Side-chain edits to a minibinder against a Bifidobacterium binding protein

The starting design is a helical minibinder of 71 residues that lays its second and third helices against its target, a periplasmic binding protein domain-containing protein from Bifidobacterium. Nothing here is measured: all structures and outcomes are computed predictions.

Target sequence: MAATMLLPLAGCMPQDRAVGDTHETPEAIAHDGVDRNDVGVGVVGSAKPVNADRDSDMVRALRQEGMQPMYAAANGDAGSQQKGVEGFVRRNVKIIVLCADSPTGWDEALGKARRAGIPVVLMESSIRPDNRTLYAARFHVVEQGTTPKGGADGIGDALMDIIDDKPHAKDMNVMLTGVHG

Starting binder: SEKEAGRALAEEAIKIMKEIKALGPFIEDELFDQAVQQIKNNKDDLEAVKRFFKLFLGALPNAYEEWLKKQ

Predicted starting complex, target first:
């Protein structure tokens, strides 16, 4: 059941239209890894040098997962990250990963993403907008060589769970580099 | 000094970034300007300049591929 309200499906099946006919392309059988290759991920990076290696690792990990990361640099000026969020809304990315540097000022930019139906993930952020529906999850990076209780997912799998509206925790542990074997 | 090395690398990185920008319109002007300003704001810190320039370069393959699709 899609979280998006598809009006043609609201309440009754009009005229037996071929809603949900999936046999036409279920297969894209020849499309090895193709679904992830269509996932644009808008990464709004941190302006803080201490976060630059993490942000670089994130972009690399997303490409290794077969996704299409796009990166918006933050310059430290007020509003530069909000402009990055708004730019990814205009580009209609599938999901935004926000490495927020400020605790405030997010309601307008995140509201635009929500109205566009674009989920936002807060990377290592303690900000909590008053309206809890402005973000889908917070990600916490697991250090290499540790596995917290409850496990950890690769960042691509965690993002796909959010994009697909699958059940997920509000706070998720993610890995940016490879796991054993 | 570390500050002198950072400033030298920042100048060279920005020159390279401008040469890449001139090759084609695959980077939006606003995003390009913010990336340049990010490097400028860190020019006294050699390691920061290295890391942010690496980020800029790491994002180029996807930007270039998206531009090619529109051609």
């Amino acid at each position: 059941m899609a979280a998006t309200m598809l009006l043609p499906l609201a309440g009754c099946m009009p005229q037996d239209r071929a809603v949900g006919d999936t046999h036409e392309t279920p297969e894209a059988i020849a499309h090895d890894g193709v679904d992830r290759n269509d996932v644009g991920v808008g990464v709004v990076g941190s302006a803080k040098p201490v976060n630059a290696d993490r942000d670089s690792d994130m972009v690399r990990a997303l490409r290794q997962e077969g996704m299409q990361p796009m990166y918006a640099a933050a310059n430290g000026d007020a509003g530069s990250q909000q402009k990055g969020v708004e730019g990814f809304v205009r580009r209609n990315v599938k999901i935004i990963v926000l490495c927020a540097d400020s605790p405030t000022g997010w309601d307008e930019a995140l509201g635009k993403a929500r109205r566009a139906g674009i989920p936002v993930v807060l990377m290592e952020s303690s900000i909590r907008p008053d309206n809890r529906t402005l973000y889908a999850a917070r990600f916490h990076v697991v250090e290499q060589g540790t596995t917290p209780k409850g496990g950890a997912d690769g960042i691509g799998d965690a993002l796909m769970d959010i994009i697909d509206d699958k059940p997920h925790a509000k706070d998720m542990n993610v890995m940016l580099t490879g796991v054993h074997g | 000094s570390e500050k002198e090395a950072g400033r030298a690398l920042a100048e060279e990185a920005i020159k390279i970034m401008k040469e890449i920008k001139a090759l084609g319109p695959f980077i939006e002007d606003e995003l390009f300007d913010q990336a340049v300003q990010q490097i400028k704001n860190n020019k006294d810190d050699l390691e920061a300049v290295k890391r942010f320039f690496k980020l800029f370069l790491g994002a180029l393959p996807n930007a270039y591929e998206e531009w090619l699709k529109k051609q």

On binder helix 3, Ala48, Phe52, Leu55 and Ala59 cover a patch that includes the target's Pro49, Ala52 and Tyr71. Helix 2 runs beside target residues 71 to 75. Around these contacts, binder Glu28, Arg51 and Glu65 form salt bridges with target Arg91, Asp53 and Arg63, respectively. Every edit is to the binder, and each variant is built on and compared with the baseline, the best design so far.

Is Asn62Asp expected to increase the binder's affinity for the target?

Result: No; a large decrease is expected. Asn62, on helix 3, rests against target Gln68 and Pro69 and hydrogen bonds to the Pro69 backbone. Aspartate is similar in shape but cannot donate that bond, and a negative charge may sit badly beside a carbonyl oxygen. This remains an inference, since the variant cannot be placed reliably on the target.

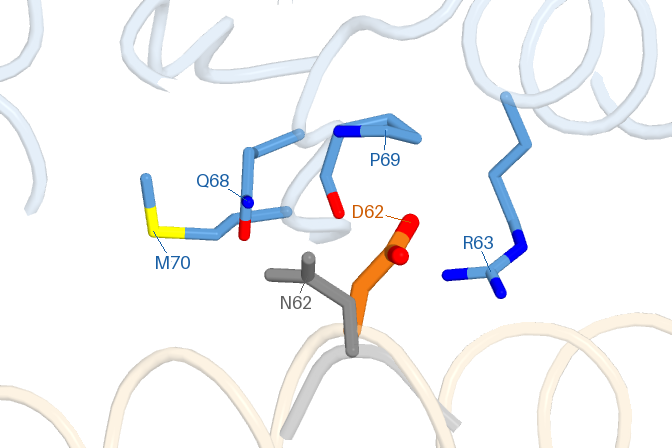
Asn62Asp overlaid on the baseline pose near target Gln68 and Pro69, with the old side chain gray, the new one orange and target residues blue. These views use one predicted model apiece and draw its polar contacts as dashes; the text follows the consensus of the predictions, so the two can differ.

Is the Gln34His variant predicted to bind worse than the baseline?

Result: Yes, far worse. Gln34, on helix 2, only grazes target Ala73, Asn75, Ser80 and Lys83, and with histidine no dependable binding arrangement emerges. A rigid ring may fit less easily than a flexible amide, but such light contacts do not explain so large a loss.

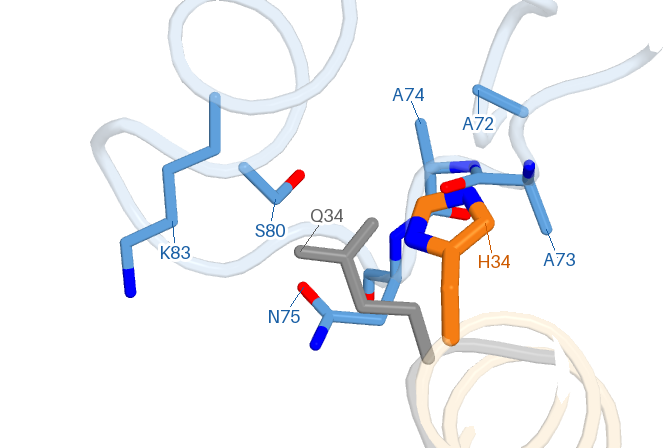
Gln34His overlaid on the baseline pose near target Ala73, Asn75, Ser80 and Lys83.

Where does Gln38Phe land relative to the baseline in predicted binding?

Result: Far below it. Gln38, on helix 2, lies against target Ala73 and hydrogen bonds to target Tyr71 and the Ala74 backbone. Phenylalanine is bulkier and can make neither bond, which may be why the binder's placement becomes uncertain.

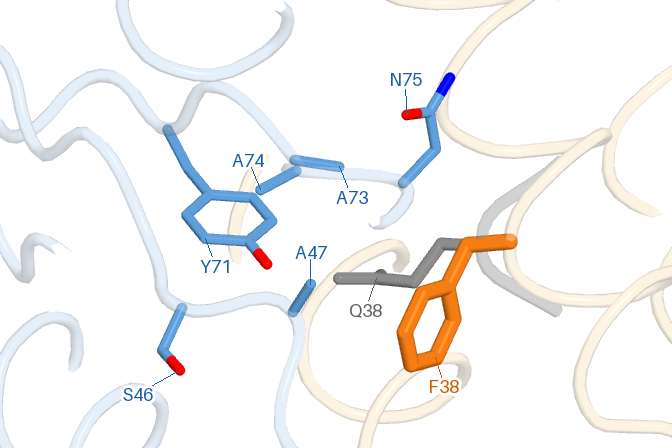
Gln38Phe overlaid on the baseline pose near target Tyr71, Ala73 and Ala74.

Is Asn62Ala expected to raise affinity?

Result: Yes, an increase is expected, and this variant becomes the baseline. Alanine still touches target Pro69 but gives up the backbone hydrogen bond and the contact with target Gln68. Elsewhere, binder Glu30 gains a salt bridge to target Arg91. The hydrogen bond therefore looks dispensable, which suggests that aspartate's trouble here lies more in its charge.

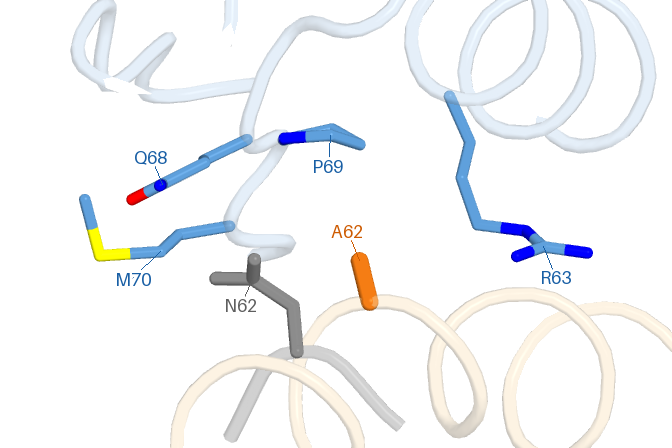
Asn62Ala beside target Arg63, Gln68 and Pro69.

Is Phe52Tyr modelled as a weaker binder than the baseline?

Result: Yes, much weaker. Phe52, on helix 3, nestles against target Pro49 and Ala52. Tyrosine keeps the Ala52 contact and hydrogen bonds to the backbone of target Lys48, but loses Pro49, while the salt bridges of binder Glu28 and Glu30 rearrange. The added hydroxyl may displace the ring, costing more in nonpolar contact than a hydrogen bond repays.

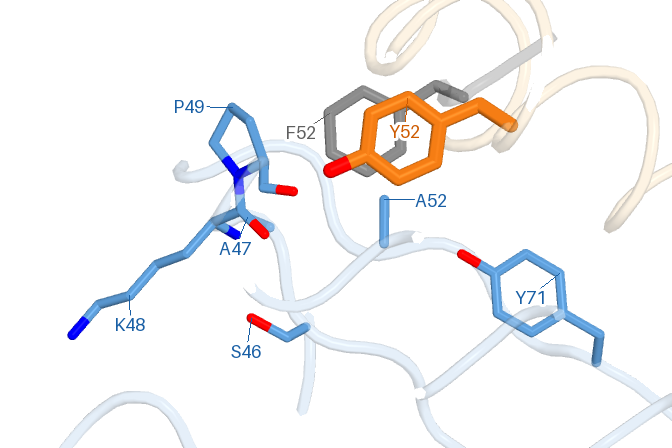
Phe52Tyr beside target Lys48, Pro49 and Ala52.

Where does predicted binding land with Phe56His and Gly58Glu together?

Result: Above the baseline, so both helix 3 edits are carried forward. Phe56 has no consistent target contact, whereas histidine leans on target Tyr71. Gly58 merely brushes target Val59, whereas glutamate hydrogen bonds to target Ser56 and forms a salt bridge with target Arg60. Glutamate also generally favors a helix more than glycine does. Either edit could help, and their contributions cannot be separated.

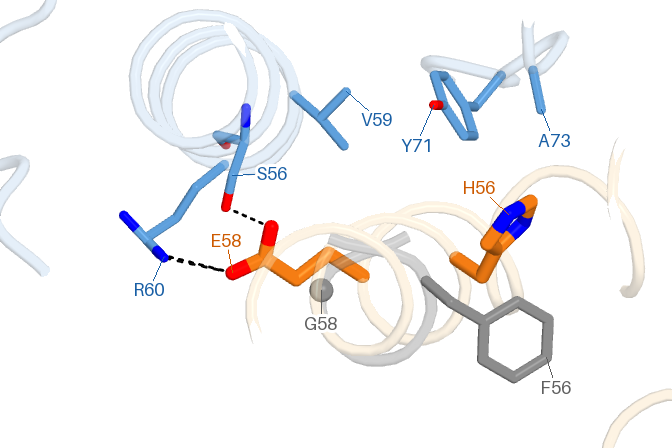
Phe56His and Gly58Glu with target Ser56, Val59, Arg60 and Tyr71.

Are Gln38Gly and His56Val together expected to increase affinity?

Result: No; a large decrease is expected, and the binder has no trustworthy pose. In the baseline, both residues meet target Tyr71, and Gln38 also touches target Ala73. Replacing both may leave the tyrosine poorly supported, and glycine may loosen helix 2, but neither edit can be blamed alone.

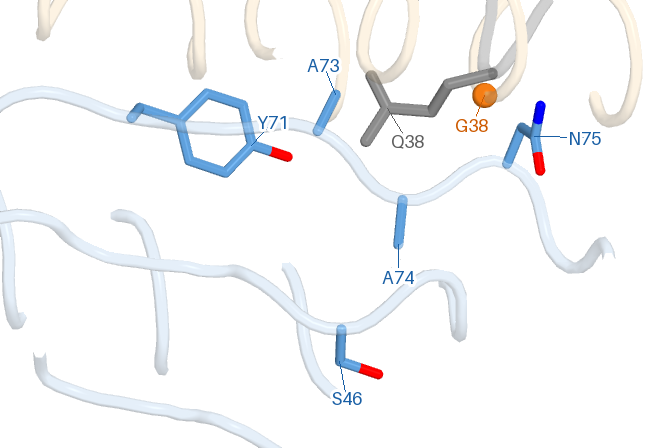
Gln38Gly overlaid on the baseline pose near target Tyr71, Ala73 and Ala74.

Is the Arg51Asn variant predicted to bind worse than the baseline?

Result: Yes, worse. Arg51, on helix 3, lies along target Ala52 and Asp53 and pairs with the aspartate's charge. The shorter, neutral asparagine reaches only Ala52. Losing the salt bridge is a likely cause, although contacts also change elsewhere.

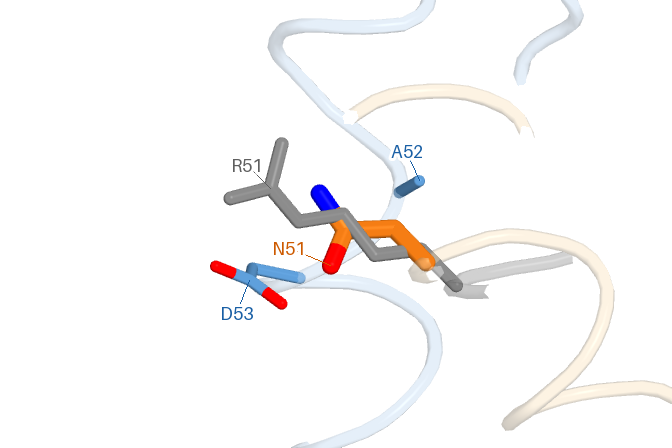
Arg51Asn beside target Ala52 and Asp53.

Where does the variant with Gln38His and Leu55Phe land in modelled binding?

Result: Far below the baseline. Histidine stays against target Ala73 but lacks glutamine's hydrogen bond to target Tyr71. On helix 3, phenylalanine keeps leucine's contacts with target Asp55, Ser56 and Tyr71 but loses Val59. The whole binder shifts and loses salt bridges to target Lys83 and Arg90, suggesting that one or both rings fit poorly.

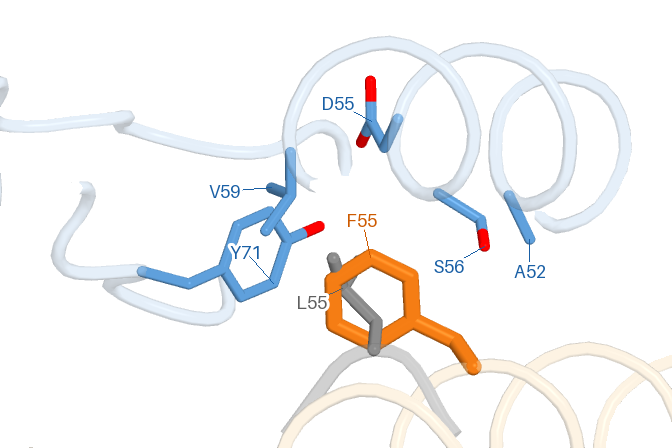
Leu55Phe among target Asp55, Ser56, Val59 and Tyr71.

Are Glu28Asn and Leu55Ile together expected to increase affinity?

Result: No; essentially no change is expected, and the baseline stays. In the loop before helix 2, asparagine trades Glu28's salt bridge with target Arg90 for contact with target Arg91, while binder Glu30 pairs with both arginines, perhaps compensating. Isoleucine keeps most of leucine's contacts, exchanging target Val59 for Ala52. Both edits may be tolerated, or their effects may cancel.

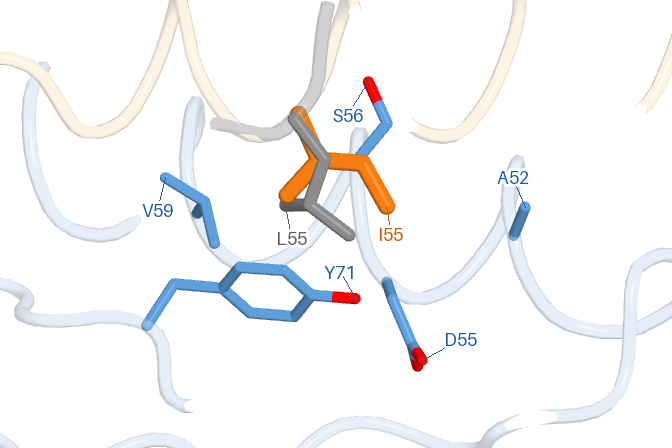
Leu55Ile among target Ala52, Asp55, Ser56, Val59 and Tyr71.

Is Asn42Gln computed to bind less well than the baseline?

Result: Yes, less well. Asn42, on helix 2, hardly reaches target Pro49, and the longer glutamine settles against it. However, binder Glu30 and Leu31 lose packing against target Lys83, and binder Gln34 loses a hydrogen bond to the backbone of target Ser80. A gain at one end of the helix may be paid for at the other.

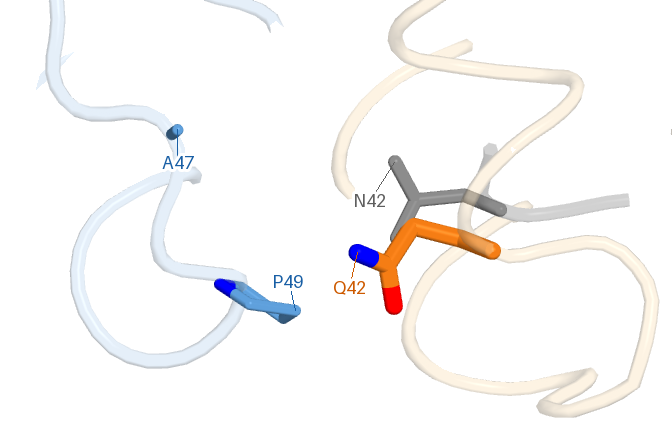
Asn42Gln beside target Ala47 and Pro49.

Where do Lys54Met and Ala63Asp together place predicted binding?

Result: Below the baseline. Methionine removes a positive charge close to target Arg60, which sounds helpful, but finds no lasting contact. Neither does aspartate, where alanine lightly touches target Met70 and Arg91. Salt bridges also rearrange around binder Glu28 and Glu30, and the contacts do not reveal which helix 3 edit is costly.

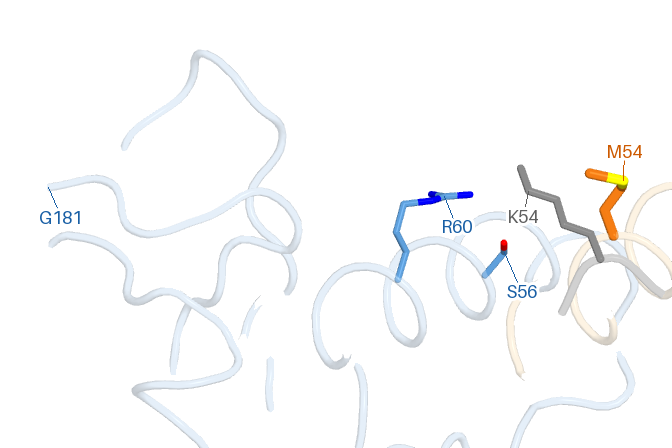
Lys54Met near target Ser56 and Arg60.

Is Glu28Asp expected to strengthen binding?

Result: No; a decrease is expected. The shorter acid still forms a salt bridge, with target Arg91 in place of Arg90. Meanwhile, binder Gln34 loses hydrogen bonds to the target backbone at Ala73 and Ser80, though other contacts form. With charge unchanged, the cost may come from how the loop seats helix 2.

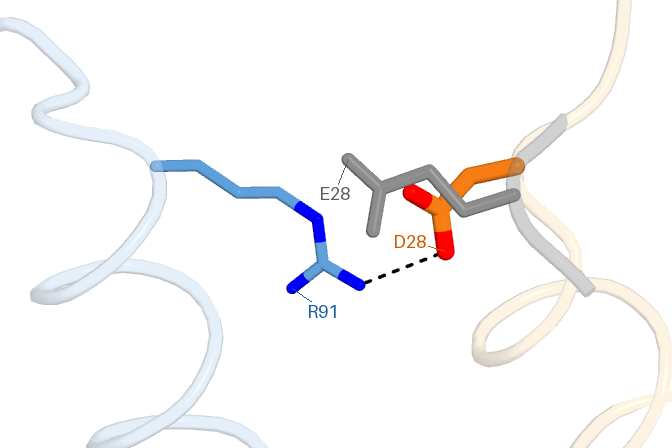
Glu28Asp near target Arg91, with the baseline binder overlaid on the variant's pose.

Is the Phe52Leu variant predicted to bind worse than the baseline?

Result: Yes, worse. Leucine keeps phenylalanine's contact with target Pro49 but loses Ala52, the reverse of what tyrosine does. Of the three side chains, only phenylalanine touches both, which may explain why it is favored.

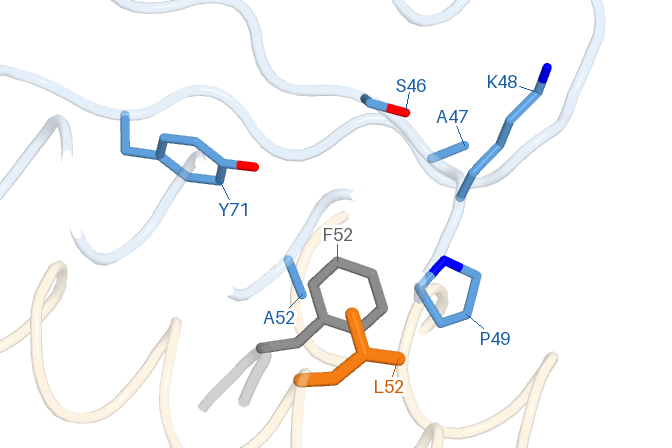
Phe52Leu beside target Pro49, Ala52 and Tyr71.

Where does Pro61Glu land relative to the baseline in predicted binding?

Result: Above it, and the edit is kept. Pro61 only skims target Arg63, whereas glutamate forms a salt bridge with it. Binder Glu28 and Glu30 also move their salt bridges to target Arg91. The new charge pair probably helps, and removing a proline may steady helix 3 as well.

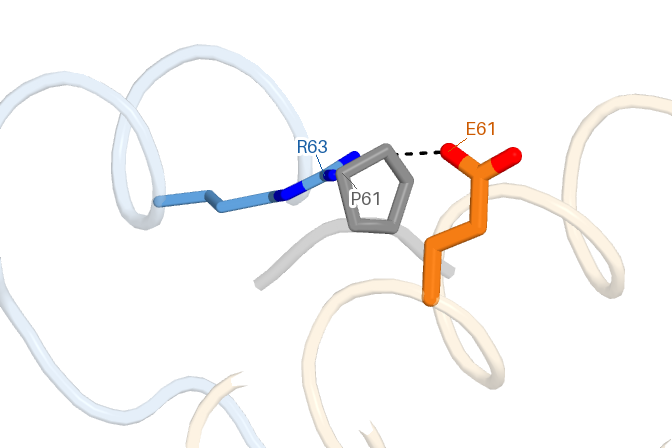
Pro61Glu near target Arg63, with the previous baseline overlaid on the variant's pose.

The best design overall carries Phe56His, Gly58Glu, Pro61Glu and Asn62Ala. It is predicted to bind far better than the start, with a confidently modelled interface.

Final binder: SEKEAGRALAEEAIKIMKEIKALGPFIEDELFDQAVQQIKNNKDDLEAVKRFFKLHLEALEAAYEEWLKKQ

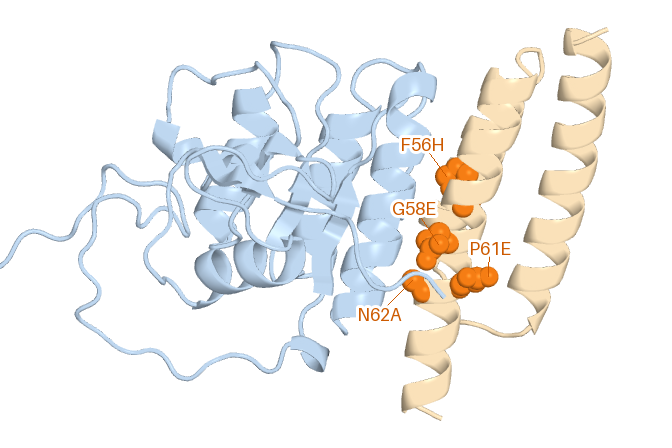
The whole final complex, with the target pale blue, the binder pale orange and side chains that differ from the start as orange spheres.

What, then, does this target want from a binder? At the center, the predictions favor phenylalanine at binder position 52, spanning target Pro49 and Ala52, and a leucine-sized aliphatic side chain at 55 against target Tyr71, with His56 alongside. They favor glutamine at binder position 38 for hydrogen bonding to the target's loops, and small, neutral alanine at 62.

Around that center, they favor long side chains of complementary charge. Binder Arg51 meets target Asp53, binder glutamates 58, 61 and 65 face the target's Arg60 and Arg63 patch, and binder glutamates 28 and 30 meet target Arg91. They argue against rings at binder positions 34 and 38, tyrosine or leucine at 52, aspartate at 28 or 62, asparagine at 51 and glutamine at 42. A new contact is best judged together with what the rest of the interface gives up.